The starting design is a 64-residue minibinder that lays two helices against a methylated-DNA–protein-cysteine methyltransferase from Eubacterium. All structures and outcomes here come from computation, and none has been measured in an experiment.

Target sequence: MDNVSSEKLYYSVYDTFNDKVTIICNDDAVVGLKMGEVSVENGTCQRTPLMDKAVKELKEYLQGERKYFDVPLKLEGSEYQKKVWNIIRSIPYGKTITYKDVAIEMGKKKSFRAVGGAIGKNPLLIFVPCHRVIGLNGALTGYAGGIERKENLLKLEHAI

Starting binder: NAIRDFLERWPFFARIKFRRAREAYESGEYTKEDVRRAYRRFRRSMRRELRDLRREMRRKAARQ

Modelled complex:
Amino acid sequence: MDNVSSEKLYYSVYDTFNDKVTIICNDDAVVGLKMGEVSVENGTCQRTPLMDKAVKELKEYLQGERKYFDVPLKLEGSEYQKKVWNIIRSIPYGKTITYKDVAIEMGKKKSFRAVGGAIGKNPLLIFVPCHRVIGLNGALTGYAGGIERKENLLKLEHAI
Amino acid sequence: NAIRDFLERWPFFARIKFRRAREAYESGEYTKEDVRRAYRRFRRSMRRELRDLRREMRRKAARQ
């Protein structure tokens, strides 16, 4: 079973305080968080108890009441991408590392550009905290949710 | 669960932080005392974060 086919996906749009977000889940885990209203090809537009829990945790985080998420996550992507995202998951709340740090953890010959590409394709914004990865000079060089949102998340966490 | 997840990932994060301190020492940017200070700050931060997480989990358990 399931060696060759994708799992059943559900998605729905929720309001957070200042934004709309689209949550994507399979039966067991959150598999995506996108900013805005996003439709999911071959997914069912339907809310689930897991989505409701994920959004509750997200709202608590955005209010400064939660530092760690309890909902199960599942990362879908290349083995390279998953290694990058798992390194990022180890960055504690309120702390940052650099793209160079990630590149070194990936191996001696990895380039900053390849690491940046994987980080930019993060399917689970906030839950996988790529906003905590910054440039060597402290620059907020990019973020899938926009640089302003990255700055606000870092300020919320007192990381900057 | 959240505590277990944090503890399972901690070795990777610690390696990143201490590699940076070691590189700064080897380049001459840091003295030995700078490295010791970085280690003390890291340890305090880690203990605080774990303590805060344990406190949060106890509060959630008590509400059930």

On the binder's first helix, Phe12, Phe13 and Ile16 cover a patch formed by the target's Ser90, Pro92, Lys95 and Ile97, while Arg15, Arg19 and Arg20 pair with the target's acidic Asp101 and Glu105. The second helix runs past the target loop from Arg66 to Asp70, where the binder's Ala2 and Leu53 both touch Tyr68.

Each variant is built on the best design so far, called the template, and compared with it. Residues numbered above 64 belong to the target, and lower numbers belong to the binder unless stated otherwise.

## Variant 1: positions 2, 16 and 49

This variant has glutamine in place of Ala2, leucine in place of Ile16 and tryptophan in place of Glu49. Ala2 rests on Tyr68, Ile16 lies against Ile97, Asp101 and Glu105, and Glu49 only grazes Tyr93. The result is a predicted loss. The binder cannot be placed reliably, so there are no contacts to show which replacement is responsible.

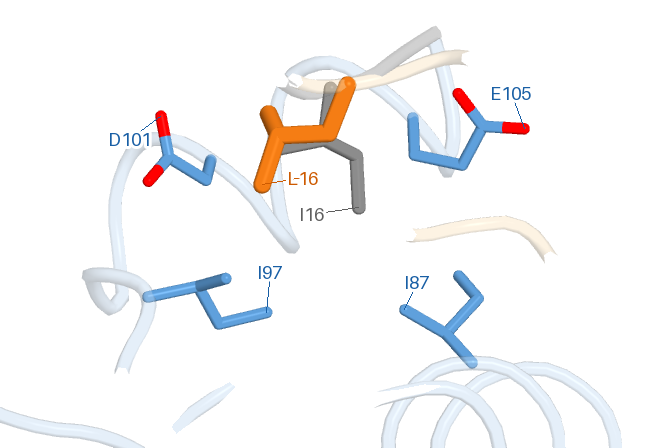
Leucine in place of Ile16 near Ile97, Asp101 and Glu105, with the old side chain gray, the new one orange and target residues blue. Each close-up shows one of several predicted models, with close polar atoms joined by dashes; only those that persist from model to model count as bonds in the text.

## Variant 2: position 2

Histidine goes in place of Ala2, the small residue against Tyr68. Predicted binding is essentially unchanged. His2 keeps that contact and hydrogen-bonds to Asp70, so the ring seems to fit here without adding much. The starting design remains the template.

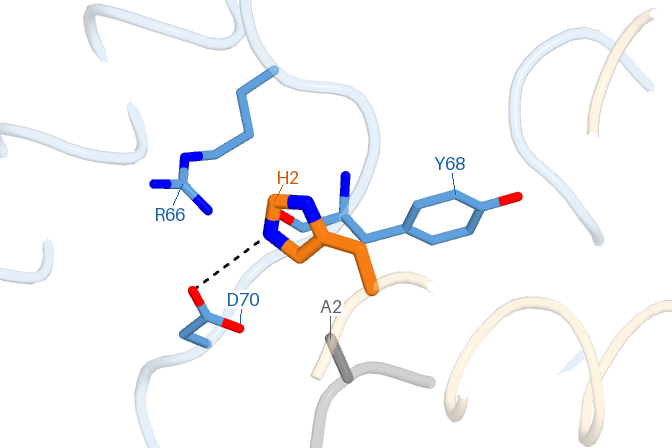
Histidine in place of Ala2, with Arg66, Tyr68 and Asp70.

## Variant 3: position 13

Here tyrosine stands in place of Phe13, which sits on Pro92, Lys95 and Ile97. This is predicted to improve binding, and it becomes the template. Tyr13 keeps all three partners, while Phe12 now reaches Ile97 and Arg9 reaches Tyr68. No hydrogen bond to the target appears for the hydroxyl, so the benefit may come from the helix settling more snugly.

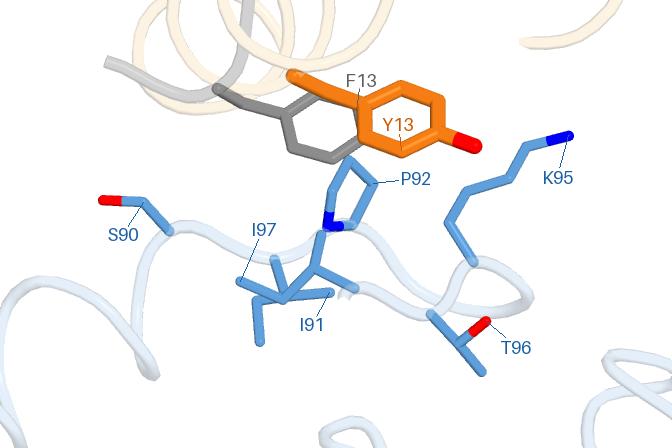
Tyrosine in place of Phe13, beside Pro92, Lys95 and Ile97.

## Variant 4: positions 9, 13 and 60

The replacements are glutamine in place of Arg9, asparagine in place of Tyr13 and tyrosine in place of Lys60. Arg9 touches Tyr68, Ser90 and Pro92 and bonds to the Arg89 backbone, Tyr13 covers the Pro92 patch, and Lys60 lies near the like-charged Arg66. The variant is expected to be a much weaker binder. No dependable binding position emerges. Removing two large central side chains is a plausible cause, though neither is tested alone.

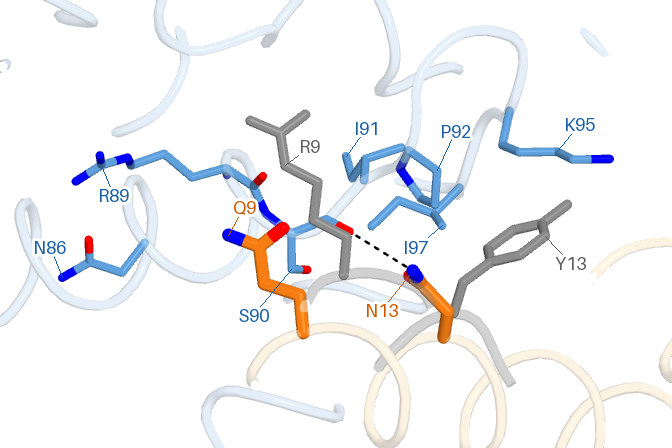
Glutamine in place of Arg9 and asparagine in place of Tyr13, near Arg89, Ser90, Pro92 and Ile97.

## Variant 5: positions 19 and 60

Lysine goes in place of Arg19, which forms a salt bridge with Asp101 and leans on Ile104, and glutamine in place of Lys60, near Arg66. Predicted binding is weaker. Lys19 pairs with Glu105 instead, and Phe12 leaves Ile97. Gln60 trades a likely repulsion for a hydrogen bond to Arg66, but that does not rescue the pair.

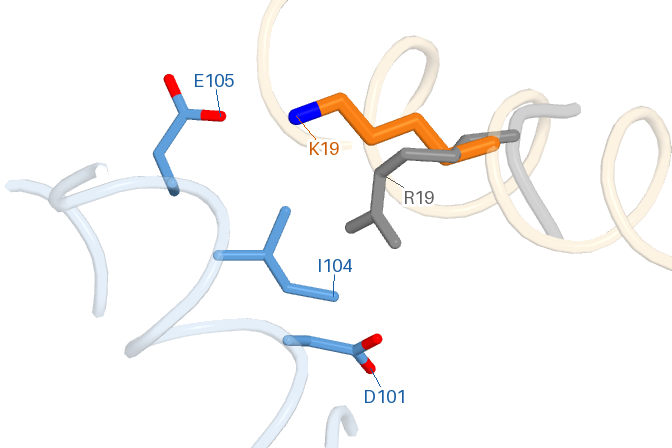
Lysine in place of Arg19, facing Asp101, Ile104 and Glu105.

## Variant 6: position 19

Now lysine in place of Arg19, the partner of Asp101 and Ile104, is the only replacement. It is predicted to impair binding. The salt bridge again moves to Glu105, and both Arg9 on Pro92 and Phe12 on Ile97 come away. Charge alone is apparently not enough: arginine's longer reach and broad guanidinium group may hold the helix in a better position.

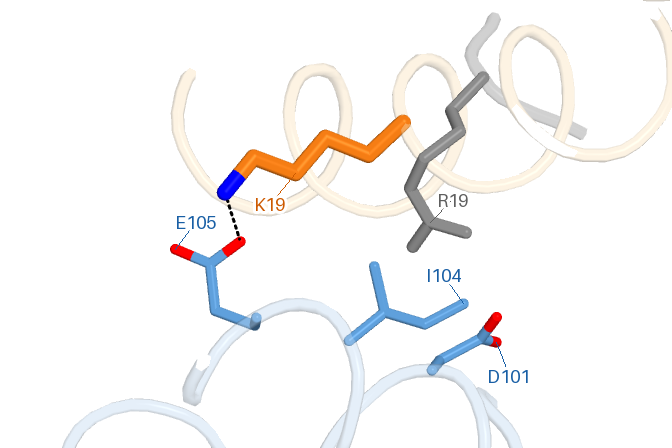
Lysine in place of Arg19 as a single replacement, with Asp101, Ile104 and Glu105.

## Variant 7: positions 49 and 56

The second helix takes aspartate in place of Glu49, which pairs with Lys67, and glutamine in place of Glu56, which only brushes Glu65. The outcome is a large predicted gain, and both replacements enter the template.

Asp49 lies against Tyr68 and hydrogen-bonds to it, Asp52 takes over the Lys67 salt bridge, and Phe6 also meets Tyr68. Gln56 rests on Arg66 and bonds to the backbone of Lys67 and Tyr68. An amide can both donate and accept hydrogen bonds, which probably suits this loop better than a carboxylate does, although the two replacements cannot be credited separately.

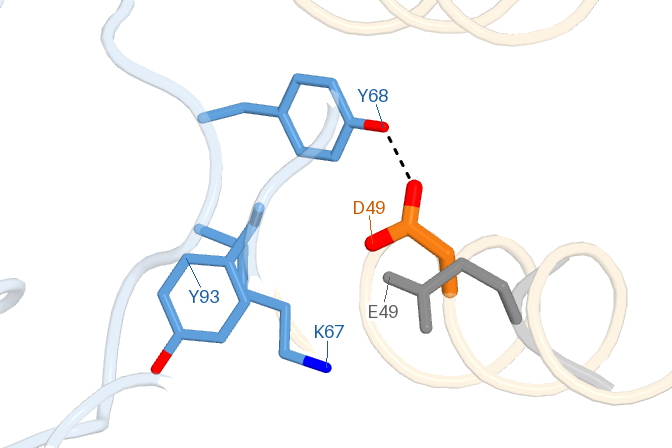
Aspartate in place of Glu49, with Lys67, Tyr68 and Tyr93.

## Variant 8: positions 2, 57 and 60

This one combines histidine in place of Ala2, arginine in place of Met57 and isoleucine in place of Lys60. Ala2 touches Tyr68, Met57 has no lasting partner, and Lys60 now pairs with Asp70. It is predicted to bind far more weakly. His2 turns to Asp70, the other two hardly reach the target, and Asp5 and Arg9 leave Tyr68. The grip on that tyrosine seems to loosen.

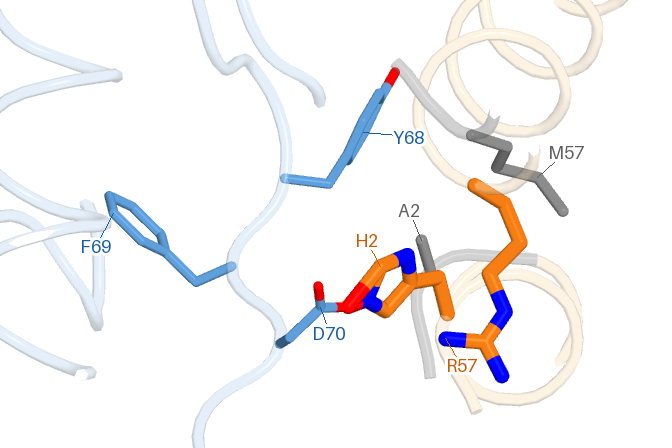
Histidine in place of Ala2 and arginine in place of Met57, near Tyr68, Phe69 and Asp70.

## Variant 9: positions 10, 45 and 53

Tyrosine goes in place of Trp10, glycine in place of Ser45 and phenylalanine in place of Leu53. Trp10 contacts Pro92 and Lys95, Ser45 hydrogen-bonds to Lys95, and Leu53 sits on Tyr68. Together they give a predicted loss. Phe53 keeps Tyr68 and Tyr10 keeps Pro92, but neither Tyr10 nor Gly45 holds Lys95. That may be the cost, along with glycine's tendency to destabilize helices.

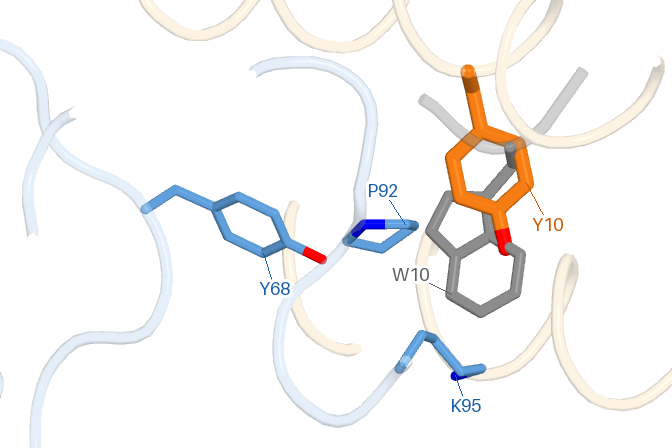
Tyrosine in place of Trp10, with Tyr68, Pro92 and Lys95.

## Variant 10: positions 2 and 57

Histidine in place of Ala2, on Tyr68, is paired with arginine in place of Met57, which makes no stable contact. Predicted binding is much weaker. His2 bonds to Asp70 and the nearby backbone, Arg57 finds no partner, and Tyr68 loses Phe6 and its hydrogen bond from Asp49. Lys60 is intact here, so a drop like that of variant 8 does not require Ile60.

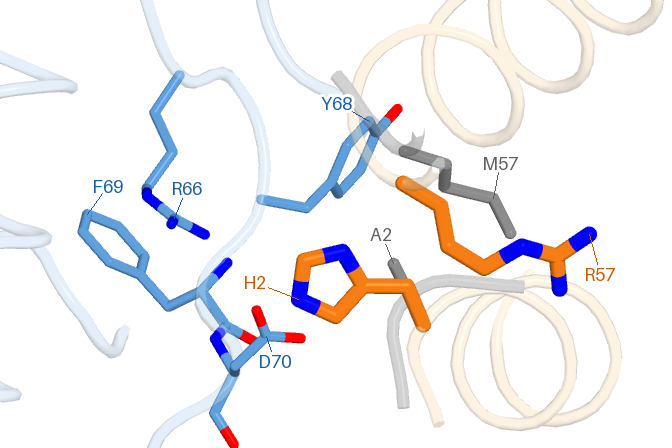
Histidine in place of Ala2 and arginine in place of Met57, beside Arg66, Tyr68 and Asp70.

## Variant 11: positions 9, 49 and 63

The variant carries methionine in place of Arg9, serine in place of Asp49 and methionine in place of Arg63. Arg9 spans Tyr68, Ser90, Pro92 and the Arg89 backbone, Asp49 holds Tyr68, and Arg63 pairs with the target's Glu60. The combination is predicted to impair binding. Met9 keeps only Ser90 and Pro92, Ser49 keeps only the hydrogen bond, and Met63 cannot form the salt bridge. Ala2, Asp5 and Phe6 also leave Tyr68, so the cost may be spread widely.

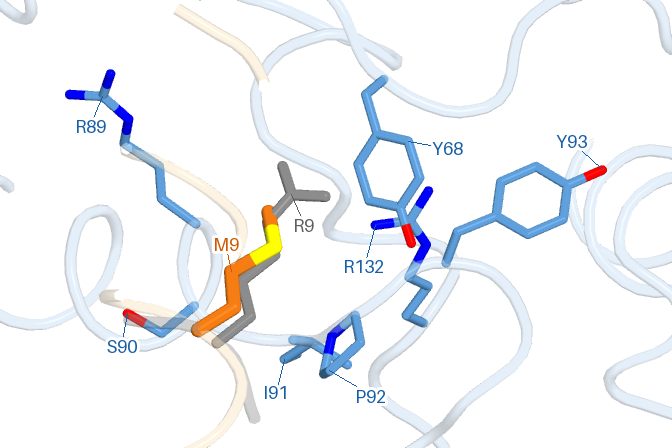
Methionine in place of Arg9, among Tyr68, Arg89, Ser90 and Pro92.

## Variant 12: positions 5 and 16

Leucine goes in place of Asp5, which touches Tyr68, and tyrosine in place of Ile16, which lies against Asp101 and Glu105. A large predicted loss follows. Leu5 scarcely meets the target, while Tyr16 reaches Ile97 and bonds to Asp101 but gives up Glu105. The ring may be too bulky here, though the contacts do not explain so large a drop.

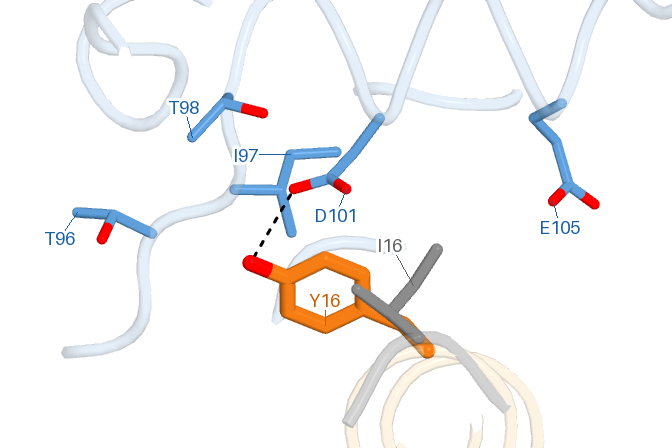
Tyrosine in place of Ile16, with Ile97, Asp101 and Glu105.

## Variant 13: positions 12 and 56

Here glutamine is in place of Phe12, which nestles among Ile87, Ser90, Ile91, Ile97 and Glu105, and leucine is in place of Gln56, which bonds to the loop backbone. This is expected to be a far weaker binder. Gln12 keeps only Ser90, Leu56 holds nothing steadily, and the binder shifts on the target. Both look like mismatches, with a polar group facing isoleucines and a hydrocarbon facing backbone that needs hydrogen bonds.

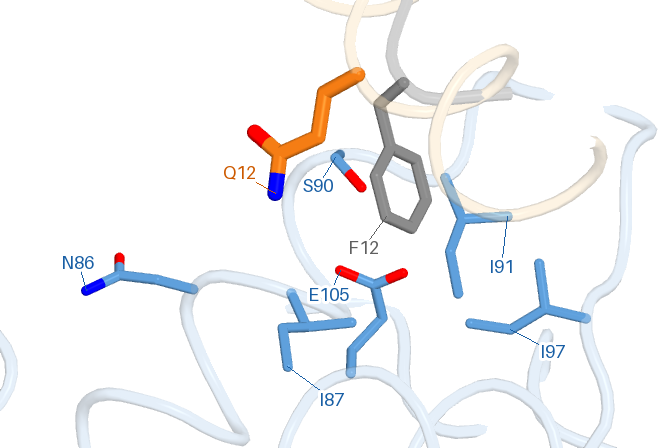
Glutamine in place of Phe12, near Ile87, Ser90, Ile91 and Ile97.

## Variant 14: positions 5, 15 and 19

Glycine goes in place of Asp5, on Tyr68, with lysine in place of both Arg15 and Arg19, which pair with Glu105 and Asp101 respectively. Predicted binding is far weaker. Both lysines now pair with Glu105, Gly5 hardly meets Tyr68, and Ala2 and Phe6 leave it. Lys19 is already unfavorable alone in variant 6, and a glycine in the helix may add to the cost.

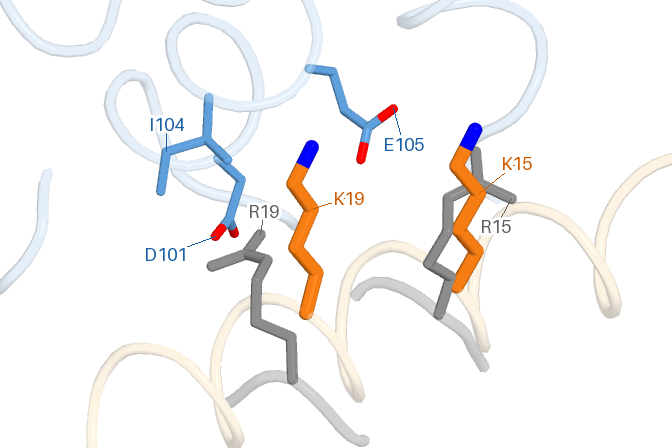
Lysine in place of Arg15 and of Arg19, opposite Asp101, Ile104 and Glu105.

## Variant 15: positions 15 and 63

Asparagine goes in place of Arg15, the partner of Glu105, and threonine in place of Arg63, which pairs with the target's Glu60 near the target's Lys56. The result is a large predicted loss. Both salt bridges disappear, probably because short neutral side chains supply neither the reach nor the charge.

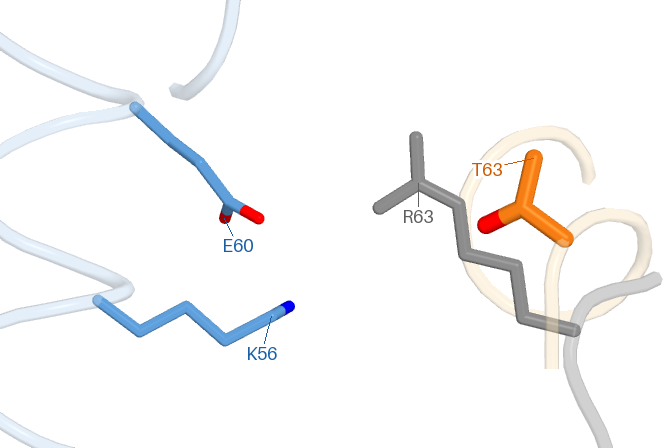
Threonine in place of Arg63, with the target's Lys56 and Glu60.

## Variant 16: positions 10, 19 and 52

The replacements are phenylalanine in place of Trp10, tyrosine in place of Arg19 and glutamate in place of Asp52. Trp10 touches Pro92 and Lys95, while Arg19 and Asp52 form salt bridges with Asp101 and Lys67. The variant is predicted to bind much more weakly. The binder moves, Phe10 loses hold of the target, and Tyr19 and Glu52 still touch Ile104 and Lys67 but form no salt bridges. Those missing charge pairs probably contribute.

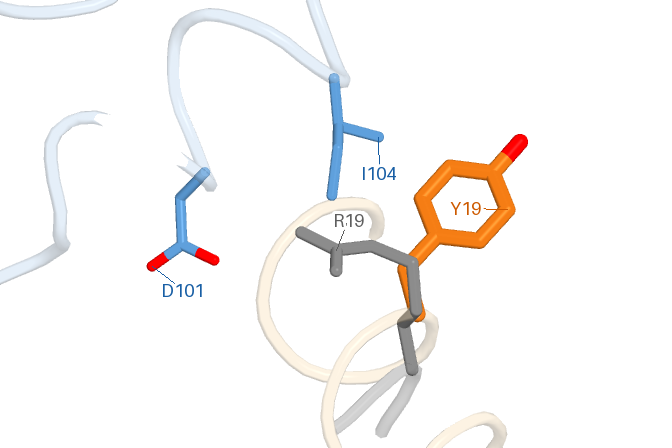
Tyrosine in place of Arg19, beside Asp101 and Ile104.

## Variant 17: positions 10, 12 and 60

This variant has tyrosine in place of Trp10, leucine in place of Phe12 and isoleucine in place of Lys60. Trp10 touches Pro92 and Lys95, Phe12 occupies the isoleucine patch, and Lys60 pairs with Asp70. Predicted binding is stronger, and all three join the template.

Tyr10 keeps Pro92, Leu12 keeps Ile87, Ser90 and Glu105, and Ile60 lies along Arg66. The backbone of Asn1 and Ala2 now bonds to Asp70, which may offset Asp5 and Arg9 leaving Tyr68. Tyr10 and Ile60 also occur in variants with predicted losses, so their value may depend on the accompanying replacements.

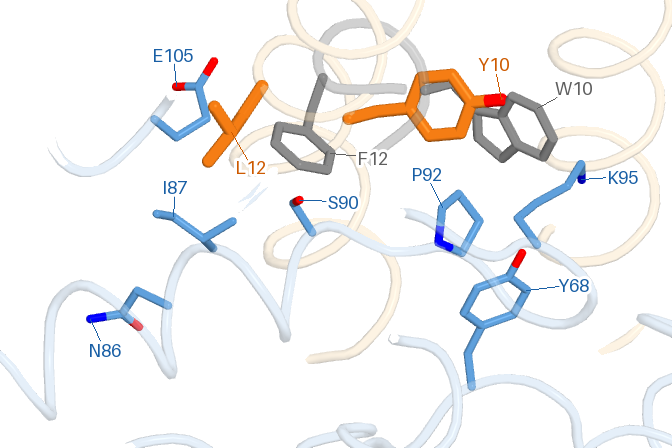
Leucine in place of Phe12 and tyrosine in place of Trp10, with Ile87, Ser90, Pro92 and Glu105.

## Variant 18: position 2

Histidine goes in place of Ala2, which now touches Tyr68 and Asp70 and bonds to Asp70 through its backbone. This gives a large predicted loss. His2 bonds to Asp70 and the Phe69 backbone, but it leaves Tyr68, and Asn1 loses its backbone bond. In variant 2, histidine keeps Tyr68 and is neutral, so this template probably leaves less room for the ring.

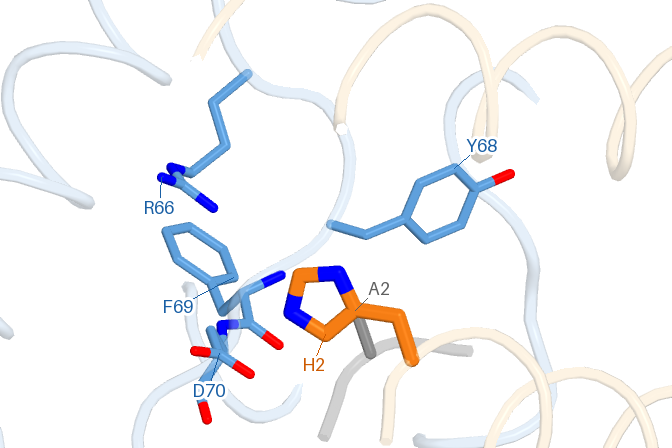
Histidine in place of Ala2, against Tyr68, Phe69 and Asp70.

## The resulting design

The best design is variant 17, which carries Tyr10, Leu12, Tyr13, Asp49, Gln56 and Ile60. It has a confidently modelled interface and is predicted to bind much more tightly than the start.

Final binder: NAIRDFLERYPLYARIKFRRAREAYESGEYTKEDVRRAYRRFRRSMRRDLRDLRRQMRRIAARQ

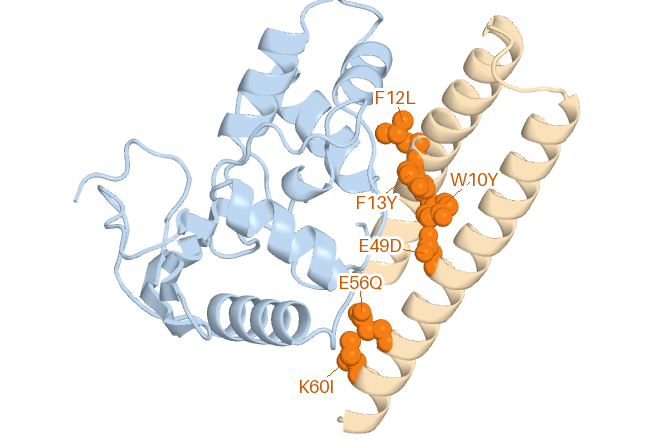
The whole final complex, with the target pale blue, the binder pale orange and side chains that differ from the start as orange spheres.

## What the target wants

Over the target's Ile87, Ser90, Pro92 and Ile97, the predictions favor a hydrophobic face on the first helix: leucine or phenylalanine at 12, tyrosine at 13, isoleucine at 16 and tyrosine or tryptophan at 10. Beside it, they favor arginine at 15 and 19 against Asp101 and Glu105. Arg9 and Arg63 also look worth keeping, though neither is tested alone.

Along the loop around Tyr68, they favor a small alanine at 2, glutamine at 56 to bond to the backbone, and aspartates at 49 and 52, which finally pair with Lys95 and Lys67. Isoleucine at 60 can lie along Arg66.

The clearest things to avoid are lysine at 19 and histidine at 2 once the loop is closely held. Combined replacements also argue, less directly, against glycine in the helices, polar amides at 12 and 13, and neutral residues where salt bridges form.